Mutating a nanobody against a WGR domain-containing protein

The target is a WGR domain-containing protein from Planctomycetia: MDDRLVVVFEAHHPDRDHHRWYEMAVGRDLFDHWMMTIRYGRIGQPGQQRRYTAVDPDALRAIIRAHLLRRLSAPRRIGCAYRLASCMCATELDLSWLPEDVIERFERSPLSGPER

The starting nanobody, numbered sequentially along its chain, is: QVQLVESGGGLVQAGGSLRLSCVVSGSFDRVLFSGWYRQAPGKQRELVAAINSFGNANYVDSVKGRFTISKDNAKKTVYLQMNSLKPEDTADYFCNLLIFAGGLKLVWGQGTQVTVSS

This is the structural model for those sequences.
Amino acid sequence: MDDRLVVVFEAHHPDRDHHRWYEMAVGRDLFDHWMMTIRYGRIGQPGQQRRYTAVDPDALRAIIRAHLLRRLSAPRRIGCAYRLASCMCATELDLSWLPEDVIERFERSPLSGPER
Amino acid sequence: QVQLVESGGGLVQAGGSLRLSCVVSGSFDRVLFSGWYRQAPGKQRELVAAINSFGNANYVDSVKGRFTISKDNAKKTVYLQMNSLKPEDTADYFCNLLIFAGGLKLVWGQGTQVTVSS
Repeated sequence: MDDRLVVVFEAHHPDRDHHRWYEMAVGRDLFDHWMMTIRYGRIGQPGQQRRYTAVDPDALRAIIRAHLLRRLSAPRRIGCAYRLASCMCATELDLSWLPEDVIERFERSPLSGPER
Repeated sequence: QVQLVESGGGLVQAGGSLRLSCVVSGSFDRVLFSGWYRQAPGKQRELVAAINSFGNANYVDSVKGRFTISKDNAKKTVYLQMNSLKPEDTADYFCNLLIFAGGLKLVWGQGTQVTVSS
């Protein structure tokens, strides 16, 4: 899909060599509906995949927001934080799928950023 | 205003190497990640490699083991080391940044041409 927004998050447990990954892709399906595909799992395991579609982009944005907020709760649930690992975007308009306030919270974790 | 300038492209024989540079200028709060993309004539732009603010890198399968993305924060420069080049790597190469600068923004460079002859 050449018009997709693809965002990947990774979480690494500090006490073990465990790597979890979470990929979110947003684009159009064969029927020109908006679609979010998530893929996630642990490194070295098959992982899971889920698809969500909507005609109304705002309905899909709400689903995207809920899934990203779930990733922010990772420190409490699994003992390590997901961090933004990559972002591919065909156009600047595809960035509108990302809730900036939620994305900013990933960046504000105690371990985020290259500074210091 | 953030600007990106790529350099290091050129003509190279198959099996050769090139190192691309992407120099970042301007003011921003933070870089979330940097990426290198390529576009061959008549094709869509595709990801080649990306590196995040924590230094984690990922690659498209066709370049794994041959290309390495890296960054130098002091020089505000992102690099793509391309080894074992193949004719199918021929393309315009572009860098981008995902940044916070009064909001989330994606910034692109102008590109640098890589041509790999057989």

All structures and binding effects described here come from computed models of the complex, not from measurements.

The first step, Phe100→Lys in the binder's CDR3, is predicted to bind more weakly. The phenyl ring rests against Ile103 and Glu104 on a target helix, whereas the lysine variant cannot be placed reliably. At this stage the ring's packing seems hard to spare, and the starting design remains the template.

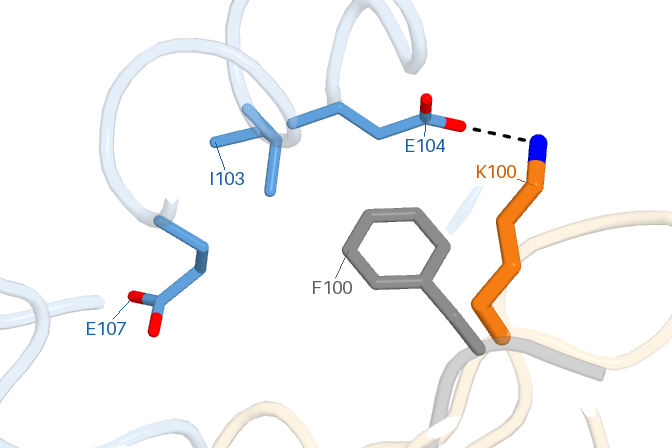
Phe100→Lys beside target Ile103, Glu104 and Glu107, with the old side chain gray, the new one orange and the target's residues blue. Only one of the repeated predictions is pictured each time, with dashes for its possible hydrogen bonds; the description keeps to bonds found in a majority of the models.

With Ser53→Arg/Leu98→Arg, the nanobody is predicted to bind much more weakly, and no dependable complex emerges. Ser53 in CDR2 only grazes the target's Glu107, but Leu98 in CDR3 lies against its Cys87 and Leu95. A charge on that hydrophobic patch is the likelier problem, though the mutations are not tested separately. Both are dropped.

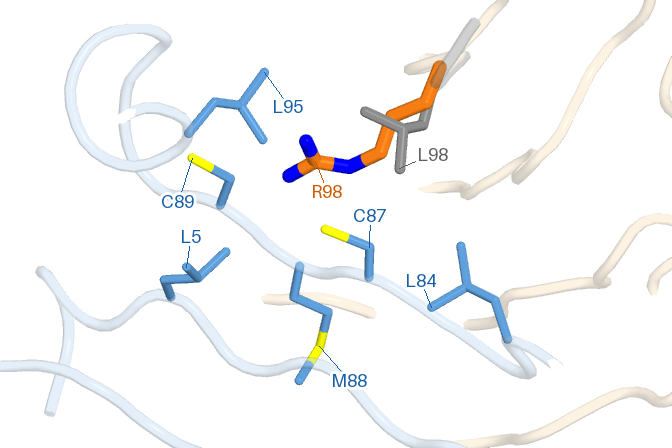
Leu98→Arg, laid onto the earlier design's pose, near target Cys87, Met88, Cys89 and Leu95.

Arg30→Lys/Lys105→Arg is predicted to bind more tightly and becomes the template. In CDR1, Lys30 settles against the target's Glu107, which the arginine scarcely reached. In CDR3, Arg105 trades a glancing contact with target Leu95 for packing and a salt bridge with Glu92. Both mutations keep their positive charge, so the gain probably reflects a better fit to these glutamates, enough to outweigh framework Gln44 losing its hold on target Asp2.

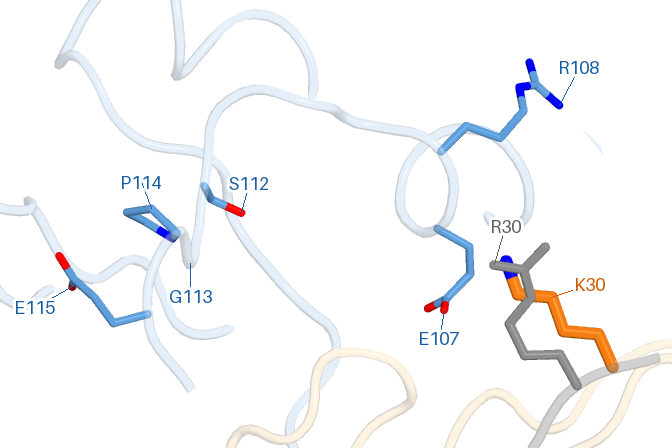
Arg30→Lys with target Glu107, Arg108 and Glu115.

The next step, Asn56→Asp/Gly103→Arg, is predicted to bind more tightly, and both mutations are kept. Asn56 in CDR2 just brushes the target's Arg83, while the similarly shaped but negative aspartate forms a salt bridge with it. Arg103 in CDR3, like the glycine, hardly meets target Glu100, although the binder's Phe100 now packs there. The salt bridge is the clearest explanation, but added positive charge near an acidic helix may help too.

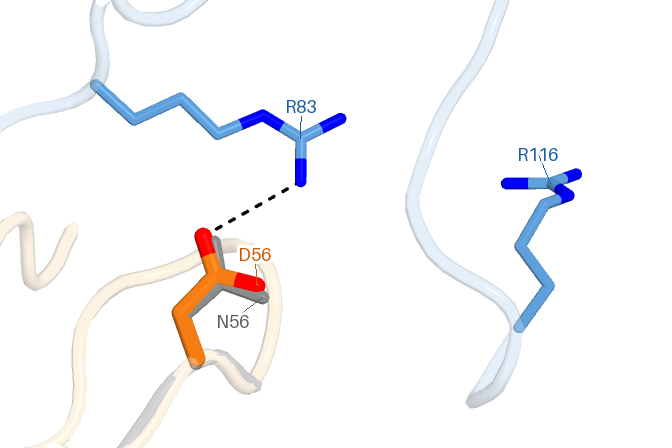
Asn56→Asp with target Arg83 and Arg116.

Phe100→Lys, tried on this template, is predicted to bind more weakly and is not kept. The lysine forms salt bridges with the target's Glu100 and Glu104 but gives up the ring's contact with Ile103. The binder's Leu98 also leaves target Cys87, and its Leu104 leaves target Leu98. Despite some new contacts elsewhere, the charge pairs apparently fail to repay the lost hydrophobic packing.

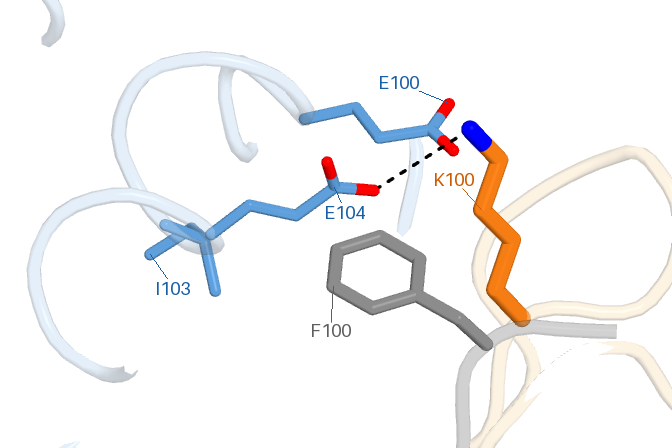
Phe100→Lys with target Glu100, Ile103 and Glu104.

For Phe54→His/Phe100→Lys, the prediction is that the nanobody binds more weakly, so the template stands. His54 in CDR2 keeps the phenylalanine's packing on target Arg83 and Glu107 and adds a hydrogen bond to the Glu107 backbone. Lys100 makes the same trade as before. However, the binder's Asn52 loses its hydrogen bond to the backbone of target Leu84, and its Lys30 moves from Glu107 toward the like-charged target Arg108. The histidine does not rescue the lysine.

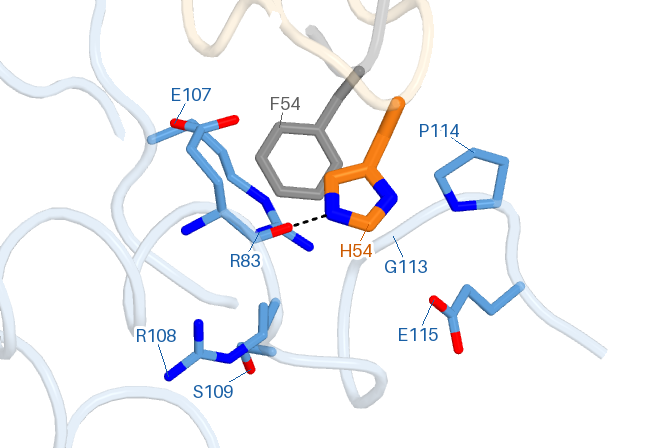
Phe54→His with target Arg83, Glu107, Arg108 and Ser109.

Lys30→Arg/Leu32→Asn, both in CDR1, is predicted to bind much more weakly and is discarded. The restored Arg30 forms a salt bridge with target Glu104, and Asn32 still lies against Glu107 as the leucine did. Binder Asn52, Leu98 and Phe100 lose contacts, while framework Tyr37 gains hydrogen bonds. A small polar residue at 32 may support the interface poorly, but the contacts do not fully explain so large a drop.

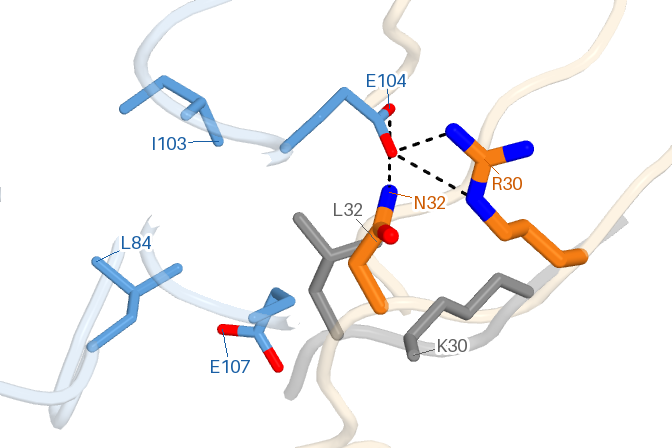
Leu32→Asn and Lys30→Arg with target Leu84, Ile103, Glu104 and Glu107.

Phe33→Tyr/Asn96→Trp gives a design predicted to bind far more weakly, with no trustworthy placement on the target. Phe33 in CDR1 sits against Ala85 and Ser86 of a target strand, and Asn96 in CDR3 just reaches Cys87 on the same strand. Both replacements are larger, so crowding is a plausible cause. Neither is carried forward.

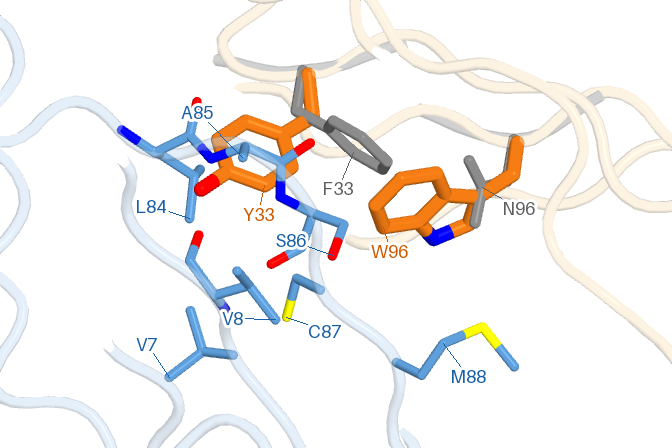
Phe33→Tyr and Asn96→Trp, laid onto the earlier design's pose, near target Ala85, Ser86 and Cys87.

Phe33→Val is predicted to bind much more tightly and becomes the template. The valine packs on target Leu84 and Ala85, where the ring covered Ala85 and Ser86. Although Lys30 loses its packing on target Glu107, the binder's framework engages: Tyr37 hydrogen-bonds to the backbone of target Cys87, Arg45 meets Met88, and Leu47 meets Ser86. This gain belongs to a single mutation, and it suggests that a compact side chain lets the nanobody sit closer along the strand.

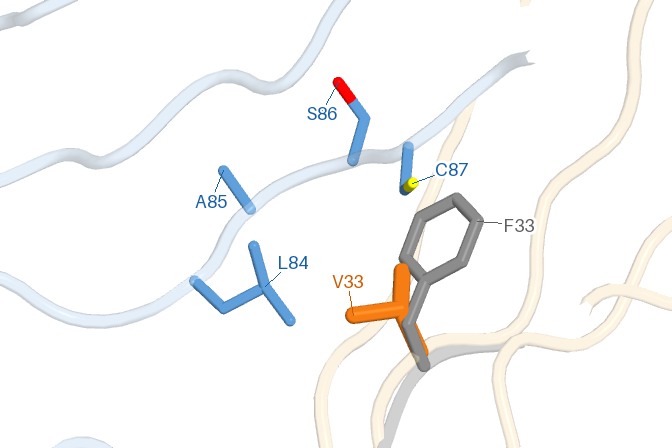
Phe33→Val with target Leu84, Ala85, Ser86 and Cys87.

With Val33→Leu/Asn52→Ser, the design is predicted to bind more weakly, and the template is retained. Leu33 extends the valine's packing to target Ser86, but the shorter Ser52 in CDR2 loses the asparagine's hydrogen bond to the Leu84 backbone. Binder Asn58 and Asn96 also lose their bonds to the backbone of target Ala85 and Cys87. Extra bulk at 33, shorter reach at 52, or both may loosen the grip on the strand.

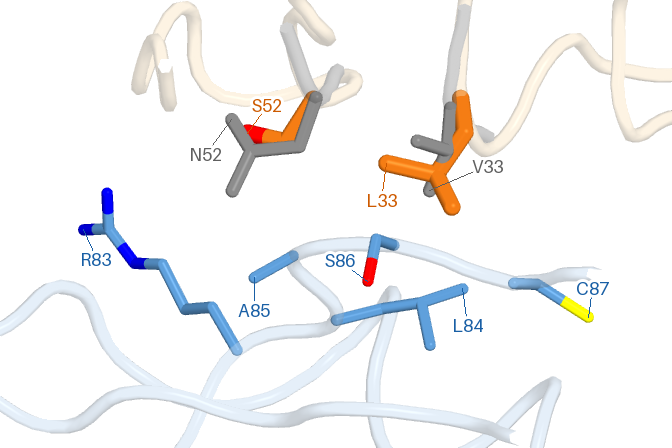
Val33→Leu and Asn52→Ser along target Arg83 to Cys87.

Asn52→Trp/Asp56→Phe is predicted to bind far more weakly and is set aside. The model finds no convincing arrangement for this variant. The template uses these CDR2 residues for the hydrogen bond to target Leu84 and the salt bridge with Arg83, and bulky aromatics are poor stand-ins for such closely matched polar groups.

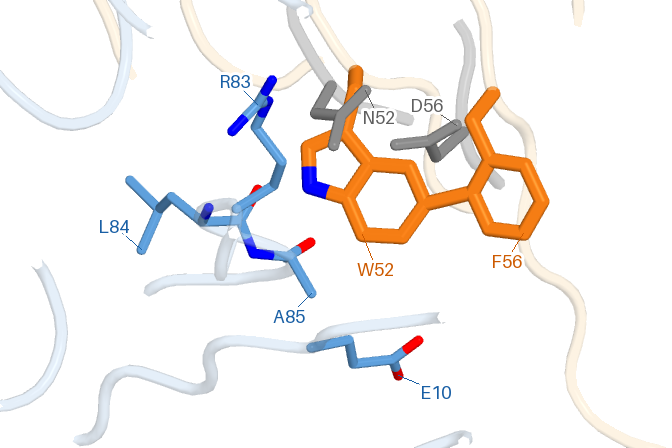
Asn52→Trp and Asp56→Phe, laid onto the earlier design's pose, near target Arg83, Leu84 and Ala85.

Asn58→Tyr/Phe100→Lys is predicted to bind about as tightly as the template, which stays in place. In CDR2, Tyr58 exchanges a hydrogen bond to the backbone of target Ala85 for packing on Ala85 and Glu10. Lys100 replaces packing on target Glu104 with a salt bridge. The binder's Arg103 pairs with target Glu100, while its Leu104 loses target Leu95 and Leu98. Gains and losses seem to cancel.

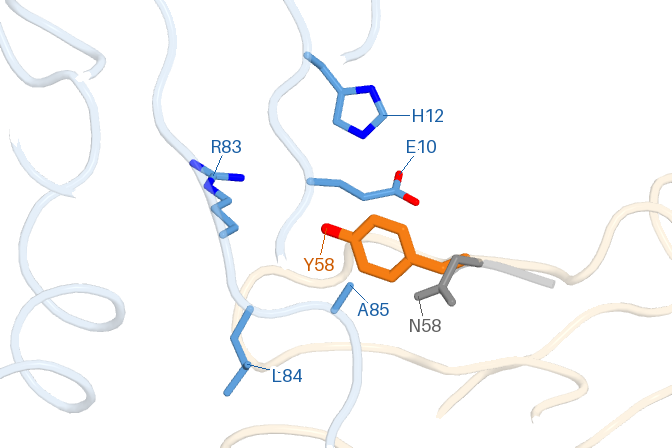
Asn58→Tyr with target Glu10, His12 and Ala85.

The step Ser53→Ala/Phe54→Arg/Arg103→Lys/Leu106→Tyr is predicted to bind more weakly and is not adopted. Ala53 gives up a hydrogen bond to target Glu107 and instead meets Glu115 and Arg116 in the target's tail. Lys103, like the arginine, makes little contact. Tyr106 in CDR3 preserves the leucine's packing and adds hydrogen bonds to the backbone of target Cys87 and Cys89. Arg54, however, puts positive charge beside target Arg83, and binder Asp56 loses its salt bridge there. That repulsion is a reasonable suspect, though no mutation is isolated.

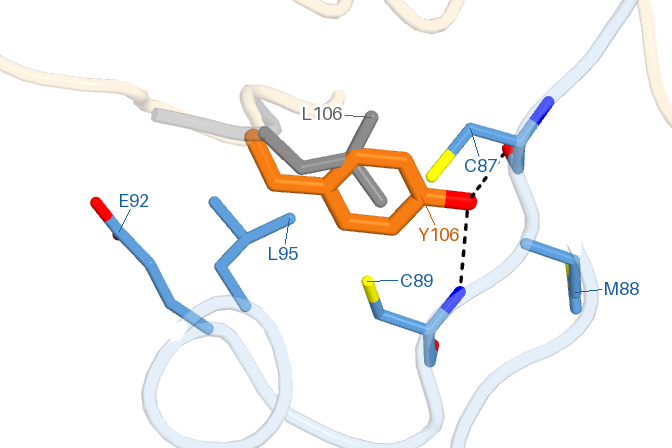
Leu106→Tyr with target Cys87, Met88, Cys89 and Leu95.

Val33→Glu/Asn52→Met/Phe100→Arg/Leu104→Asn is predicted to bind much more weakly, yields no reliable complex, and is dropped. It puts a charge where Val33 meets target Leu84 and Ala85, removes Asn52's hydrogen-bonding amide, and replaces the ring lying on target Glu104. It also makes the binder's Leu104 polar, where it had nestled in CDR3 against target Leu95, Leu98, Glu100 and Ile103. Several of these changes could be costly.

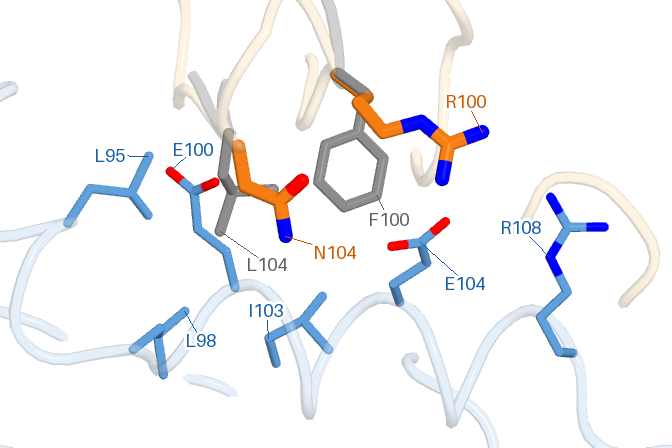
Leu104→Asn and Phe100→Arg, laid onto the earlier design's pose, near target Leu95, Leu98, Glu100, Ile103 and Glu104.

Leu32→Tyr is predicted to bind about as tightly, leaving the template unchanged. The leucine touches target Leu84 and Glu107, whereas the tyrosine lies along Glu104 and Glu107 and hydrogen-bonds to Glu104. The binder's Lys30 gains a salt bridge with that glutamate as its Phe100 loses contact with it. The larger ring is tolerated, but seems mainly to redistribute contacts.

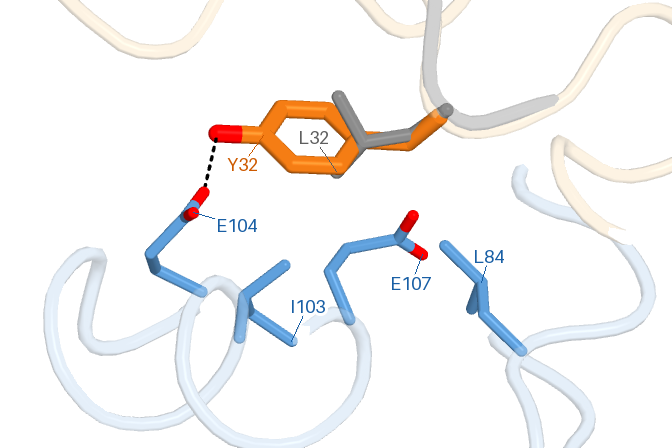
Leu32→Tyr with target Leu84, Ile103, Glu104 and Glu107.

Leu32→Tyr/Ala57→Leu/Ile99→Phe/Phe100→Lys is predicted to bind more tightly and becomes the template. Tyr32 now leaves target Leu84 to pack on Ile103 and Glu107, while Lys100 forms a salt bridge with Glu104 in place of the ring's packing. Perhaps the tyrosine covers the hydrophobic Ile103, freeing position 100 to carry a charge. Positions 57 in CDR2 and 99 in CDR3 make no lasting target contact before or after, but may shape the loops, so the credit stays with the set.

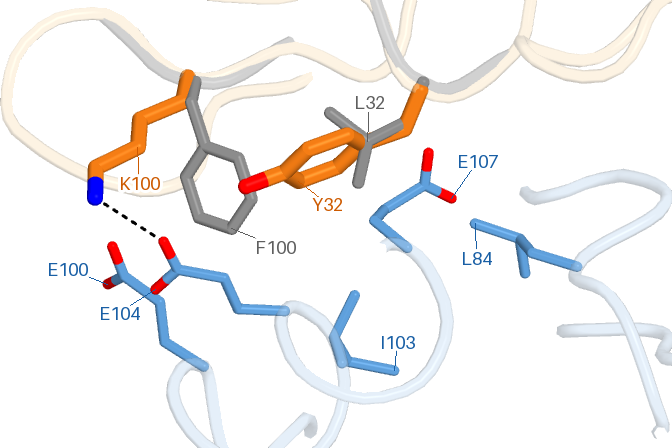
Leu32→Tyr and Phe100→Lys with target Ile103, Glu104 and Glu107.

With Asp56→Glu/Leu106→Glu, the nanobody is predicted to bind far more weakly, and its position on the target becomes uncertain. Glu56 keeps the charge that pairs with target Arg83 but lengthens the side chain. Glu106 brings a carboxylate to where leucine packs on target Cys87, Met88, Cys89 and Leu95. Burying that charge is probably the greater cost, and neither mutation is kept.

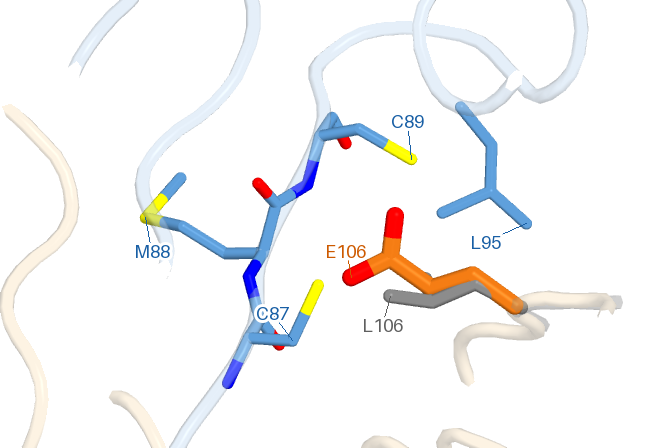
Leu106→Glu, laid onto the earlier design's pose, near target Cys87, Met88, Cys89 and Leu95.

The best design overall is therefore the template made by Leu32→Tyr/Ala57→Leu/Ile99→Phe/Phe100→Lys, which also carries Lys30, Val33, Asp56, Arg103 and Arg105 from earlier steps. It has a confidently modelled interface and is predicted to bind much more tightly than the starting nanobody.

Its sequence is: QVQLVESGGGLVQAGGSLRLSCVVSGSFDKVYVSGWYRQAPGKQRELVAAINSFGDLNYVDSVKGRFTISKDNAKKTVYLQMNSLKPEDTADYFCNLLFKAGRLRLVWGQGTQVTVSS

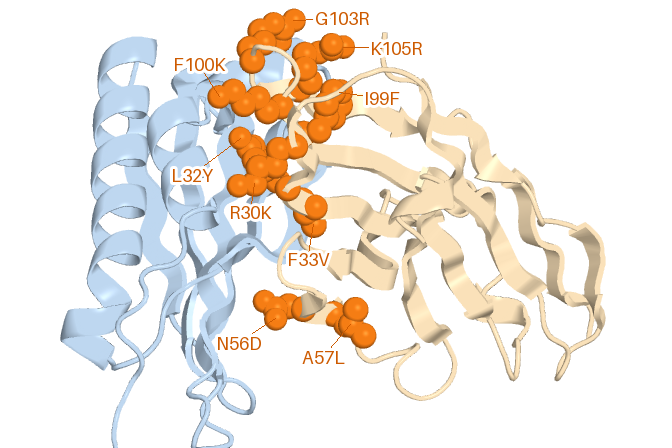
The whole final complex, with the target pale blue, the binder pale orange and side chains that differ from the start as orange spheres.

The predictions favor a binder that fits closely along the target strand from Arg83 to Cys89. That means a compact hydrophobic valine at binder position 33, with Asn52, Tyr37, Asn96 and Trp108 hydrogen-bonding to the strand's backbone. They also favor hydrophobic side chains at binder positions 98, 104 and 106, here all leucines, covering the patch around target Cys87, Met88, Cys89 and Leu95.

Around this core, the models prefer complementary charges: binder Asp56 for target Arg83, Arg103 and Arg105 for Glu92, and Lys100 for Glu104. That lysine appears in an improved design only together with Tyr32, which packs on target Ile103, and with Leu57 and Phe99. The binder's Lys30, Ser53 and Phe54 gather around target Glu107.

The changes to avoid, inferred mostly from combined mutations, are charged or small polar residues on the hydrophobic patch, bulk at binder positions 33, 52 and 96, a small polar residue at 32, and positive charge facing target Arg83. In these predictions, a new salt bridge does not reliably make up for lost packing or backbone hydrogen bonds.